User: The target is N-acetylglucosaminylphosphatidylinositol deacetylase from Aspergillus.

Target sequence: MKTYGLWSTLAALGSFTLSSAKTINFVAHEDDDLLFLSPDLIRDILSGEPIRTVFLTAGDAGLGSDYWNAREEGSRAAYARMAVASNNWDEDVIFVGDKSITLYTLQDDDDISLAFMHLPDGNMDGTGFGPDQNDSLQKLWNGDIDVIRTIDGSGIEYTRDELLETIAALIDDFDPDEVKTGDYVNDFGDGDHSDHYACGYFVDNALQQADSDAGLTGYYGYPIQYMDVNLDDSDIEDKTNIFYEYADYDTATCASDDACSSRPESAWLLREYEV

Starting binder: MKKVAFPEEIEGYLNNFKDSDDEVVKAFYEKLWNNPDEITVEEVIEALKEAGIGPETIQIMFMNPGGEESDEEKEEAFVEDLRERIKEKREEEE

Folding the sequences together gives this model.
Amino acid sequence: MKTYGLWSTLAALGSFTLSSAKTINFVAHEDDDLLFLSPDLIRDILSGEPIRTVFLTAGDAGLGSDYWNAREEGSRAAYARMAVASNNWDEDVIFVGDKSITLYTLQDDDDISLAFMHLPDGNMDGTGFGPDQNDSLQKLWNGDIDVIRTIDGSGIEYTRDELLETIAALIDDFDPDEVKTGDYVNDFGDGDHSDHYACGYFVDNALQQADSDAGLTGYYGYPIQYMDVNLDDSDIEDKTNIFYEYADYDTATCASDDACSSRPESAWLLREYEV
Amino acid sequence: MKKVAFPEEIEGYLNNFKDSDDEVVKAFYEKLWNNPDEITVEEVIEALKEAGIGPETIQIMFMNPGGEESDEEKEEAFVEDLRERIKEKREEEE
């Protein structure tokens, strides 16, 4: 009988069983999750625990639906790739009161889902884009506008309180162990995208309103480009390959080592930092 | 934050300048190689644009990351990283 070997095996199993959690992510734009919440995202997918990512904006940059629909296709392709599954999804709707939110569930793994709220991209500085009536999450958070509207033609509007209540309901209904989001600690204008901060603020506040004991993790966005490289080669390779799967659908970014080498994405792919 | 802007990624930007077919970028790289201390922030920004890097991407590159540093200080740090790397490359070629 090998008592010491069994003890070591039990310790390894105990460590393994403590590493998994049911996670809901809230990010502002398509790719924020792949660039700034990864490789934690990849590990969460591979753990086999249920995971949902909620995108607050369409990431449209004031462009038409062909552009942001393609970005959503990229997100679906990237998540199917992470799950090692066919890129086939069931489309459904989440209802929170009179708000309807587009939901995709992976056909080969119904523990993986993506929700798209289709709010307007707020621009870097929160000033919004003309085609979207210059609305932004920052303006809603600050009280500069009373409502923010979807850009998908559905006619859905959110007051600040209704957006908080909706996010809280999404958290309660999913019943996660962990909530992950953007930078809820630092201030607008501190070097990240306005929507990254606003998403974090809404999620932090909504979680406090939710009937949930979930942990909250926030992630730095763009500022990681000035921090030390902290990913190893294996994590960089996995994160990069998944990002390139997405990036083939997004004409505004880079989808290869060569194309990215003179862009800030090359810096972001090497790094992941919690706030 | 570290005092350098993009310590591990500066090489990609240098290669993009070096390999460019654009005459403005070629002249910029020649000046950077021969007289790195004479390179200005304005010249670097122009070279980035002429090398095909869009204005939104340039803005992202130099946004202040929540510190006491200004965007201008980040731009100057990037220029200094280019200078330092070029001086190292010149020493290697001896």
């Amino acid at each position: 009988m090998k008592t010491y070997g069994l003890w070591s095996t039990l310790a390894a199993l105990g460590s393994f069983t403590l590493s998994s959690a049911k996670t809901i992510n809230f990010v502002a734009h398509e790719d924020d999750d792949l660039l700034f919440l990864s490789p934690d995202l990849i590990r969460d997918i591979l753990s086999g625990e249920p995971i949902r990512t909620v995108f607050l904006t369409a990431g449209d940059a004031g462009l038409g639906s062909d552009y942001w629909n393609a970005r959503e296709e990229g997100s679906r392709a990237a998540y199917a790739r992470m799950a090692v599954a066919s890129n086939n999804w069931d489309e459904d709707v989440i209802f929170v009161g009179d708000k309807s939110i587009t939901l995709y569930t992976l056909q080969d793994d119904d523990d993986i889902s993506l929700a798209f709220m289709h709010l307007p991209d707020g621009n870097m500085d929160g000033t919004g884009f003309g085609p979207d009536q210059n609305d932004s999450l920052q303006k809603l958070w600050n009280g500069d506008i009373d409502v923010i509207r979807t850009i998908d033609g559905s006619g859905i509007e959110y007051t600040r309180d209704e957006l908080l209540e909706t996010i809280a309901a999404l958290i309660d209904d999913f019943d996660p162990d962990e909530v992950k989001t953007g930078d809820y600690v630092n201030d607008f204008g501190d070097g990240d995208h306005s929507d990254h901060y606003a998403c974090g603020y809404f999620v932090d506040n909504a979680l406090q309103q939710a009937d949930s004991d979930a942990g909250l993790t926030g992630y730095y966005g763009y500022p990681i480009q000035y921090m030390d490289v902290n990913l190893d080669d294996s994590d960089i390779e996995d994160k990069t390959n998944i990002f390139y799967e997405y990036a083939d659908y997004d004409t505004a970014t880079c989808a290869s080592d060569d194309a990215c080498s003179s862009r800030p994405e090359s810096a972001w792919l090497l790094r992941e930092y919690e706030v | 934050m570290k005092k350098v802007a993009f310590p591990e990624e500066i090489e990609g930007y240098l290669n993009n300048f070096k390999d460019s077919d654009d005459e403005v970028v070629k002249a910029f790289y020649e000046k950077l190689w021969n007289n790195p201390d004479e390179i200005t922030v304005e010249e670097v920004i122009e070279a980035l644009k002429e090398a095909g890097i869009g204005p939104e991407t340039i803005q992202i590159m130099f946004m202040n990351p929540g510190g006491e540093e200004s965007d201008e200080e980040k731009e100057e740090a990037f220029v200094e990283d280019l200078r330092e790397r070029i001086k190292e490359k010149r020493e290697e070629e001896e």

All structures and the effect of every change are computed predictions, not measurements.

The first trial changes binder Tyr13 to Asp, Ile60 to Glu and Asn64 to Met. What happens?

Model: In the starting design, our reference, Tyr13 rests on target Ser262 and Arg263. Ile60 sits against target Met124, Tyr222 and Trp268, with a backbone hydrogen bond to Gln225, and Asn64 bonds backbone to backbone with target Gly191. The variant ranks far lower and is dropped. It has no reliable predicted placement. Putting a charge in Ile60's hydrophobic surroundings is a plausible cause, but the changes cannot be separated.

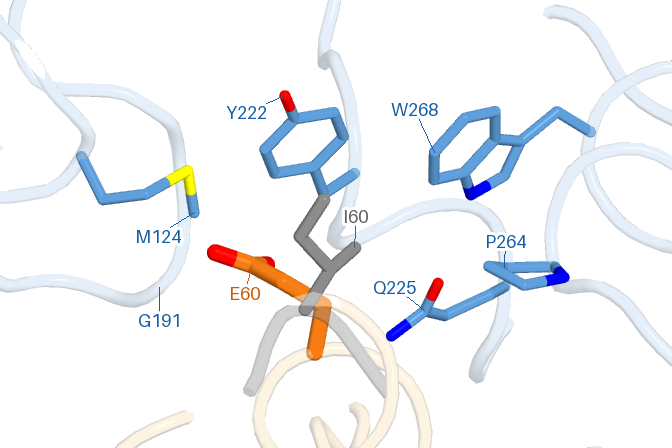
Ile60 to Glu, overlaid on the earlier pose, with the old side chain gray, the new one orange, and target residues including Met124, Tyr222 and Trp268 blue. Dashes in these pictures mark polar contacts in a single prediction; the text counts only contacts that most of the models share.

User: What about binder Asn64 to Pro?

Model: Asn64 makes that backbone bond to target Gly191 from a loop. The variant ranks higher and becomes the reference. Pro64 only grazes target Asp190 and Gly191, and binder Pro65 leaves target Pro223. However, binder Ile60 now reaches target Pro264, and binder Met63 gains a backbone hydrogen bond to target Tyr226. Proline restricts the backbone, so it may hold the loop in a shape that suits its neighbors.

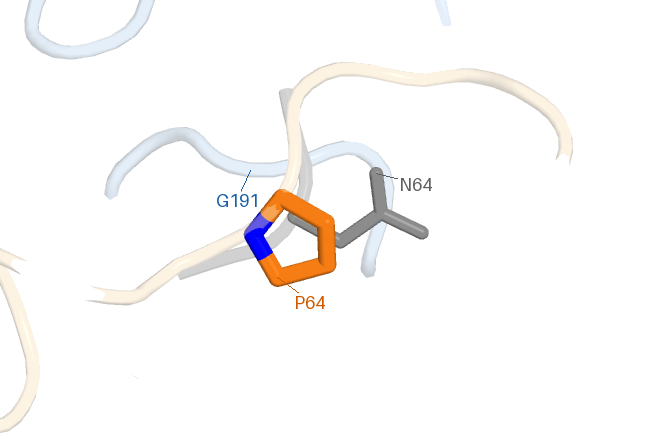
Asn64 to Pro, beside target Gly191.

User: And binder Lys89 to Leu?

Model: Lys89, in helix 5, has no lasting contact with the target. The change is predicted to diminish binding sharply, so the reference stays. The binder can no longer be placed with confidence, which the contacts do not explain.

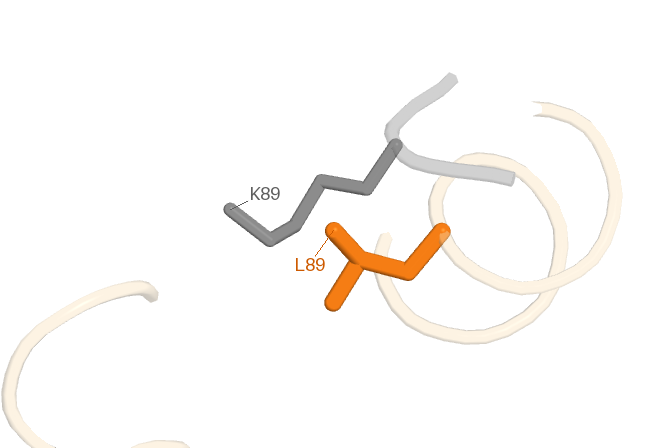
Lys89 to Leu, with no target residue close enough to draw.

User: How does binder Asp81 to Gln fare?

Model: Asp81 also lies in helix 5 without a steady target partner. This variant is far inferior by the score and is set aside. Its position on the target is uncertain, and the contacts offer no reason why.

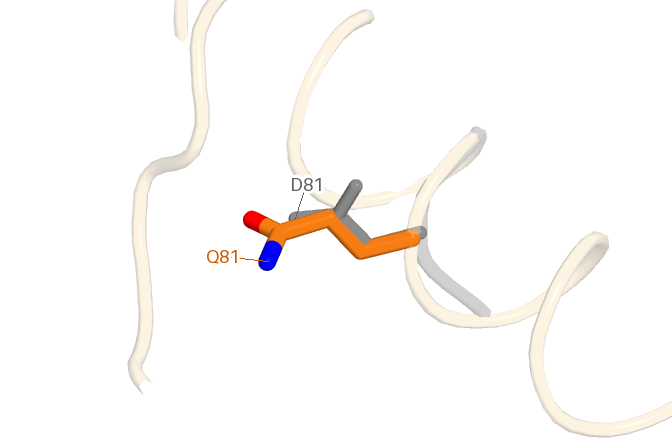
Asp81 to Gln, overlaid on the earlier pose, with no target residue nearby.

User: What does binder Phe62 to Tyr do?

Model: Phe62, in helix 4, just brushes target Tyr226. Tyrosine ranks far lower, so Phe62 stays. No dependable pose emerges. The added hydroxyl may be hard to accommodate there, though that is a guess.

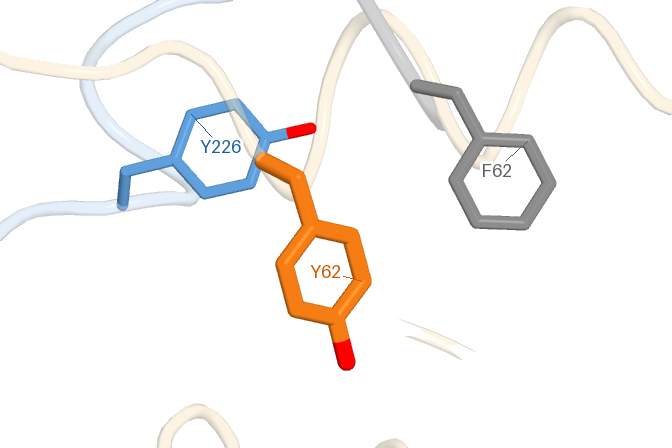
Phe62 to Tyr, overlaid on the earlier pose near target Tyr226.

User: Suppose the binder changes Glu8 to Ser, Glu9 to Tyr and Thr57 to Asp?

Model: Glu8 touches target Val229. Glu9, in helix 1, lies against target Ser266 and Ala267 and forms a salt bridge with Arg271. Thr57, in helix 4, rests on target Pro264. The combination ranks far lower and is discarded. Its placement is unresolved. Losing the salt bridge or putting a charge against the proline ring could each contribute.

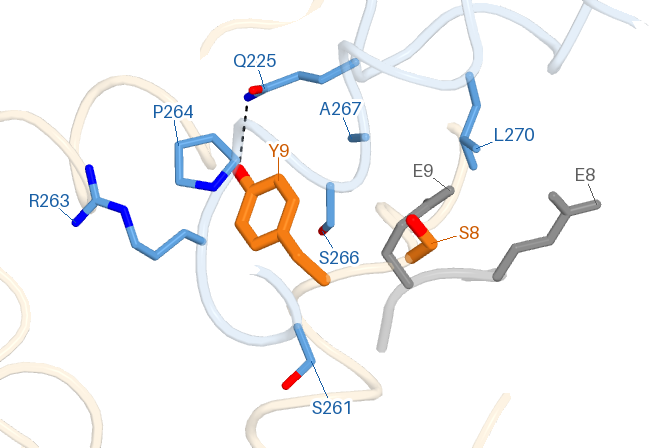
Glu9 to Tyr and Glu8 to Ser, near target Ser266, Ala267 and Leu270.

User: What about binder Val4 to Ile, Thr57 to Ile and Pro65 to Tyr?

Model: The loop residue Val4 skims target Tyr226, Pro65 leans on that same ring, and Thr57 meets target Pro264. Together the changes are predicted to diminish binding greatly, and none is kept. There is no trustworthy pose to inspect. Each replacement is bulkier, so crowding is possible, but no single change can be blamed.

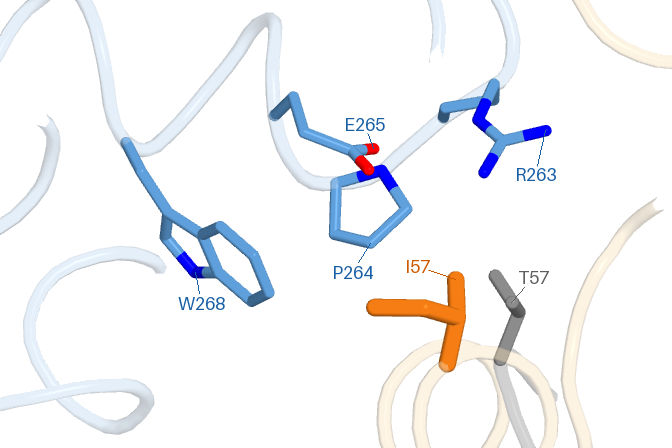
Thr57 to Ile, near target Arg263, Pro264, Glu265 and Trp268.

User: And binder Glu9 to Val, Gly12 to Thr and Tyr13 to Gln?

Model: All lie in helix 1. Glu9 pairs with target Arg271, Gly12 lightly touches target Ser261 and Ser262, and Tyr13 covers target Ser262 and Arg263. The variant is inferior by the score, so the reference holds.

The binder shifts: Val9 meets target Ser262 and Arg263, Thr12 settles on both serines, and Gln13 hardly reaches Ser262. Binder Phe6 gains contact with target Tyr226, and binder Thr57 hydrogen bonds to target Arg263. Meanwhile, binder Asn16 leaves target Ser262, and binder Met61 and Gly66 lose their backbone bonds to target Tyr226 and Asp190. The new contacts apparently do not make up for those bonds and the salt bridge.

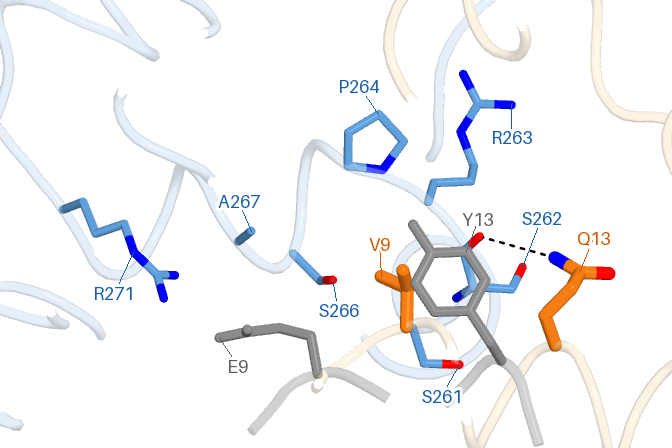
Glu9 to Val and Tyr13 to Gln, near target Ser262, Arg263 and Arg271.

User: What follows from binder Pro65 to Glu?

Model: Pro65 lies against target Tyr226. Glutamate ranks far lower and is not adopted. The prediction settles on no clear pose. The change may loosen the loop, and it could bring a negative charge near target Asp190.

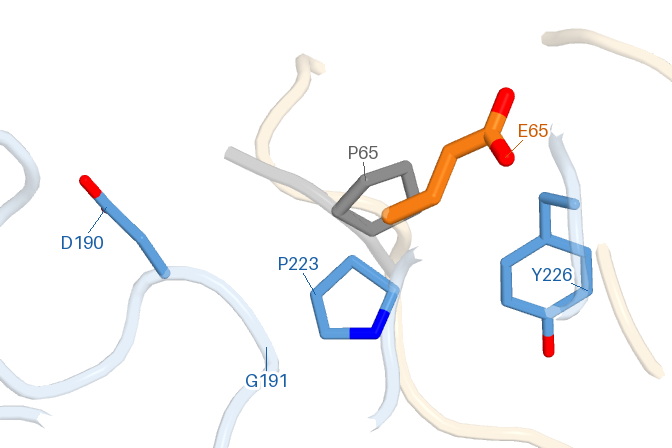
Pro65 to Glu, with target Asp190, Gly191, Pro223 and Tyr226.

User: How about binder Phe6 to Asn, Phe62 to Ile and Pro64 to Leu?

Model: Phe6, in a loop, contacts target Gln225 and Ala267. Phe62 grazes target Tyr226, and Pro64 grazes target Asp190 and Gly191. By the score this set is far inferior, leaving the reference unchanged. Its contacts cannot be read reliably. Removing the aromatic rings or the proline's restraint might be responsible.

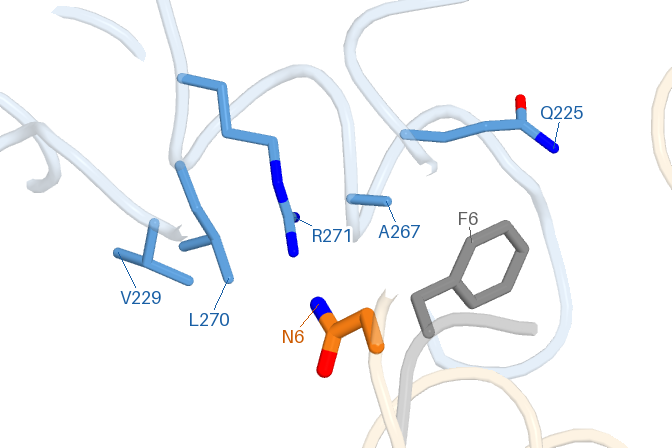
Phe6 to Asn, near target Gln225, Val229 and Ala267.

User: What does binder Glu9 to Phe do alone?

Model: Glu9 touches target Ser266 and Ala267 while pairing with Arg271. The change is predicted to diminish binding, so Glu9 remains. Phe9 spreads across target Gln225, Ser262, Arg263, Pro264 and Ala267, and binder Pro7 reaches target Tyr226. But the salt bridge is gone, and binder Phe6, Tyr13 and Asn16 lose target Gln225, Arg263 and Ser262, respectively. The charge pair seems more useful than a ring that gains contact at its neighbors' expense.

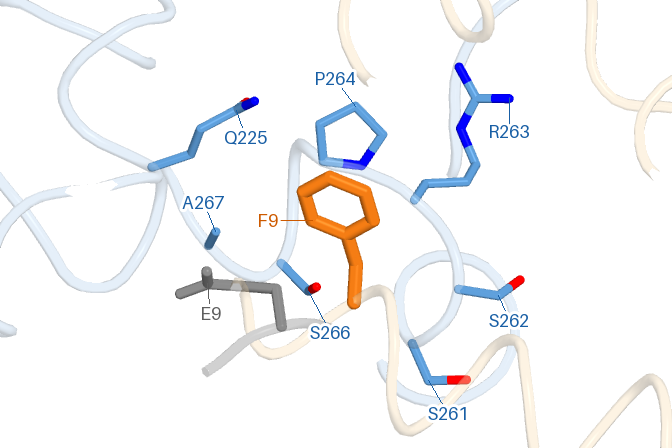
Glu9 to Phe, with the old binder overlaid on the new pose, near target Gln225, Arg263 and Ala267.

User: And binder Met63 to Arg?

Model: Met63, in the loop after helix 4, lies along target Gly191 and Asp192 and has a backbone hydrogen bond to Tyr226. Arginine ranks far lower and is dropped. It keeps Gly191 and the bond but loses Asp192, despite their opposite charges. Target Gln225 gains a backbone bond from binder Met61 and loses contact with binder Phe6. The site may prefer an uncharged side chain, though these modest differences hardly explain so large a fall.

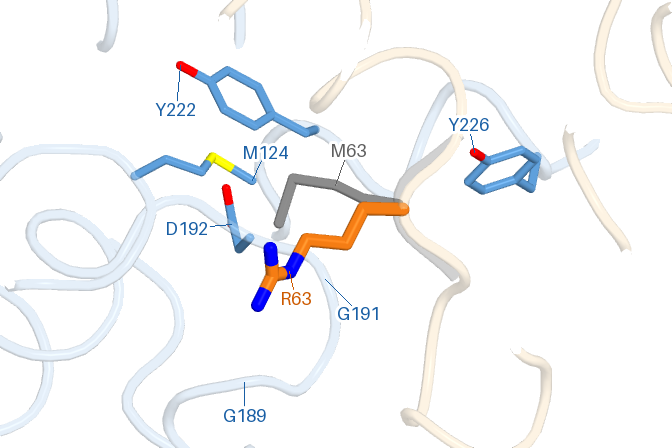
Met63 to Arg, near target Met124, Gly191, Asp192 and Tyr226.

User: What about binder Asn16 to Met, Asp22 to Asn and Val44 to Ala?

Model: Asn16, in helix 1, touches target Ser262. Neither Asp22, in a loop, nor Val44, in helix 3, has a steady target partner. The variant is superior by the score, and all three changes enter the reference. Met16 still touches Ser262, while the others remain off the interface. Methionine may fit more snugly, but the trial does not isolate it.

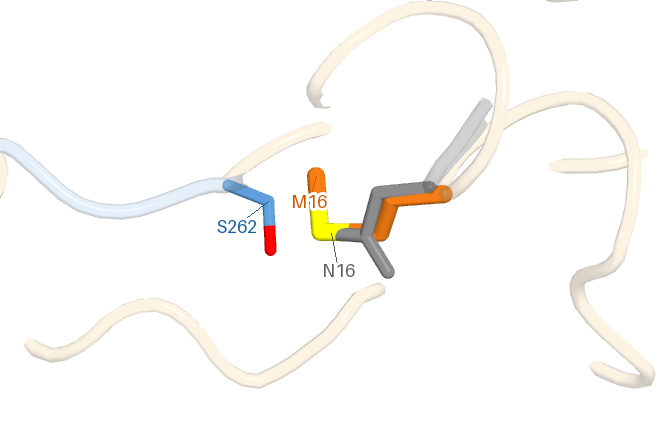
Asn16 to Met, beside target Ser262.

User: How do binder Trp33 to Arg and Gln59 to Met fare?

Model: Trp33, in helix 2, makes no consistent target contact, while Gln59, in helix 4, rests on target Met124. The pair ranks far lower and is not kept. No convincing placement appears. Replacing a large aromatic with a charge could disturb the binder's fold, or the loss of Gln59 could matter.

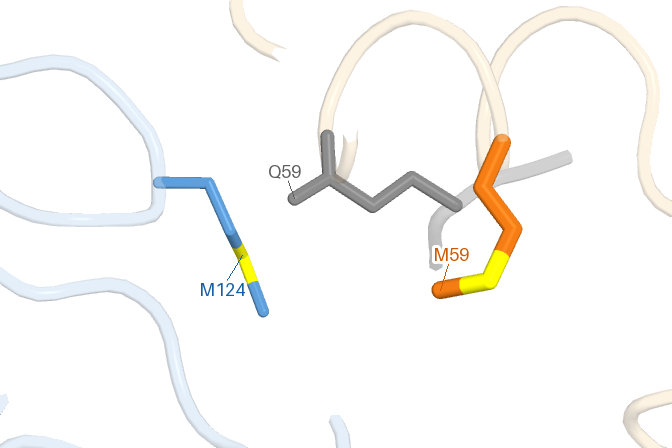
Gln59 to Met, beside target Met124.

User: And binder Asp71 to Glu with Lys89 to Leu?

Model: Both sit in helix 5 without lasting target contacts. The pair is predicted to boost binding and joins the reference. Neither new residue engages the target, so contacts do not explain the gain. Lys89 to Leu alone ranks far lower on an earlier reference, which suggests that its effect depends on Glu71, on the changes at 16, 22 and 44, or on both.

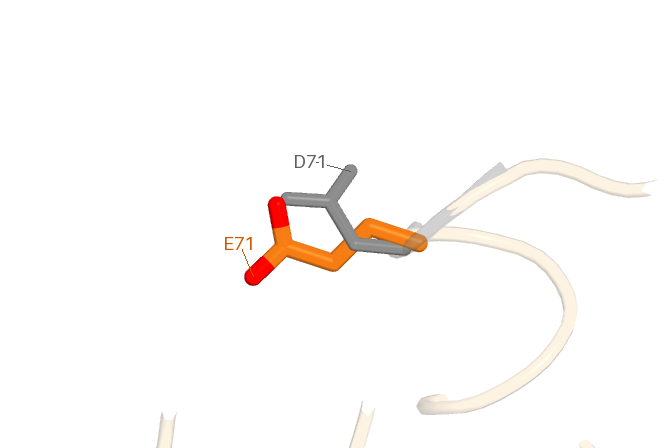
Asp71 to Glu, with no target residue close enough to draw.

User: Which design is best overall?

Model: The current reference ranks far higher than the start and has a confidently predicted interface. It carries Asn16 to Met, Asp22 to Asn, Val44 to Ala, Asn64 to Pro, Asp71 to Glu and Lys89 to Leu.

Final binder: MKKVAFPEEIEGYLNMFKDSDNEVVKAFYEKLWNNPDEITVEEAIEALKEAGIGPETIQIMFMPPGGEESEEEKEEAFVEDLRERIKELREEEE

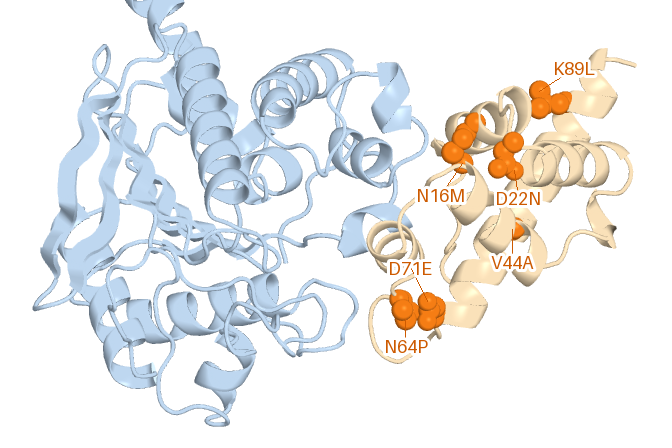
The final complex, with the target pale blue, the binder pale orange, and side chains that differ from the start as orange spheres.

User: What does this target want from a binder?

Model: The predictions favor a hydrophobic center on helix 4. Binder Ile60 sits among target Met124, Tyr222, Pro264 and Trp268, with binder Thr57 and Met61 also on Pro264, and binder Glu56 and Gln59 on Met124. Backbone hydrogen bonds tie binder Ile60 to target Gln225, and binder Met61 and Met63 to target Tyr226.

In the following loop, they favor uncharged methionine at 63 and rigid prolines at 64 and 65. Binder Pro65 and Lys74 rest on target Tyr226, while binder Gly66 bonds to the backbone of target Asp190. On helix 1, they favor an acidic residue at 9 for target Arg271, with Tyr13 and Met16 against target Ser262.

They disfavor trading that salt bridge for hydrophobic contact, placing arginine at 63 or glutamate at 65, and adding a hydroxyl to Phe62. A charge at 60 is probably also best avoided, although it appears only alongside other changes. Even positions off the interface, such as binder 81 and 89, can move the ranking sharply, so each change needs judging in the sequence that carries it.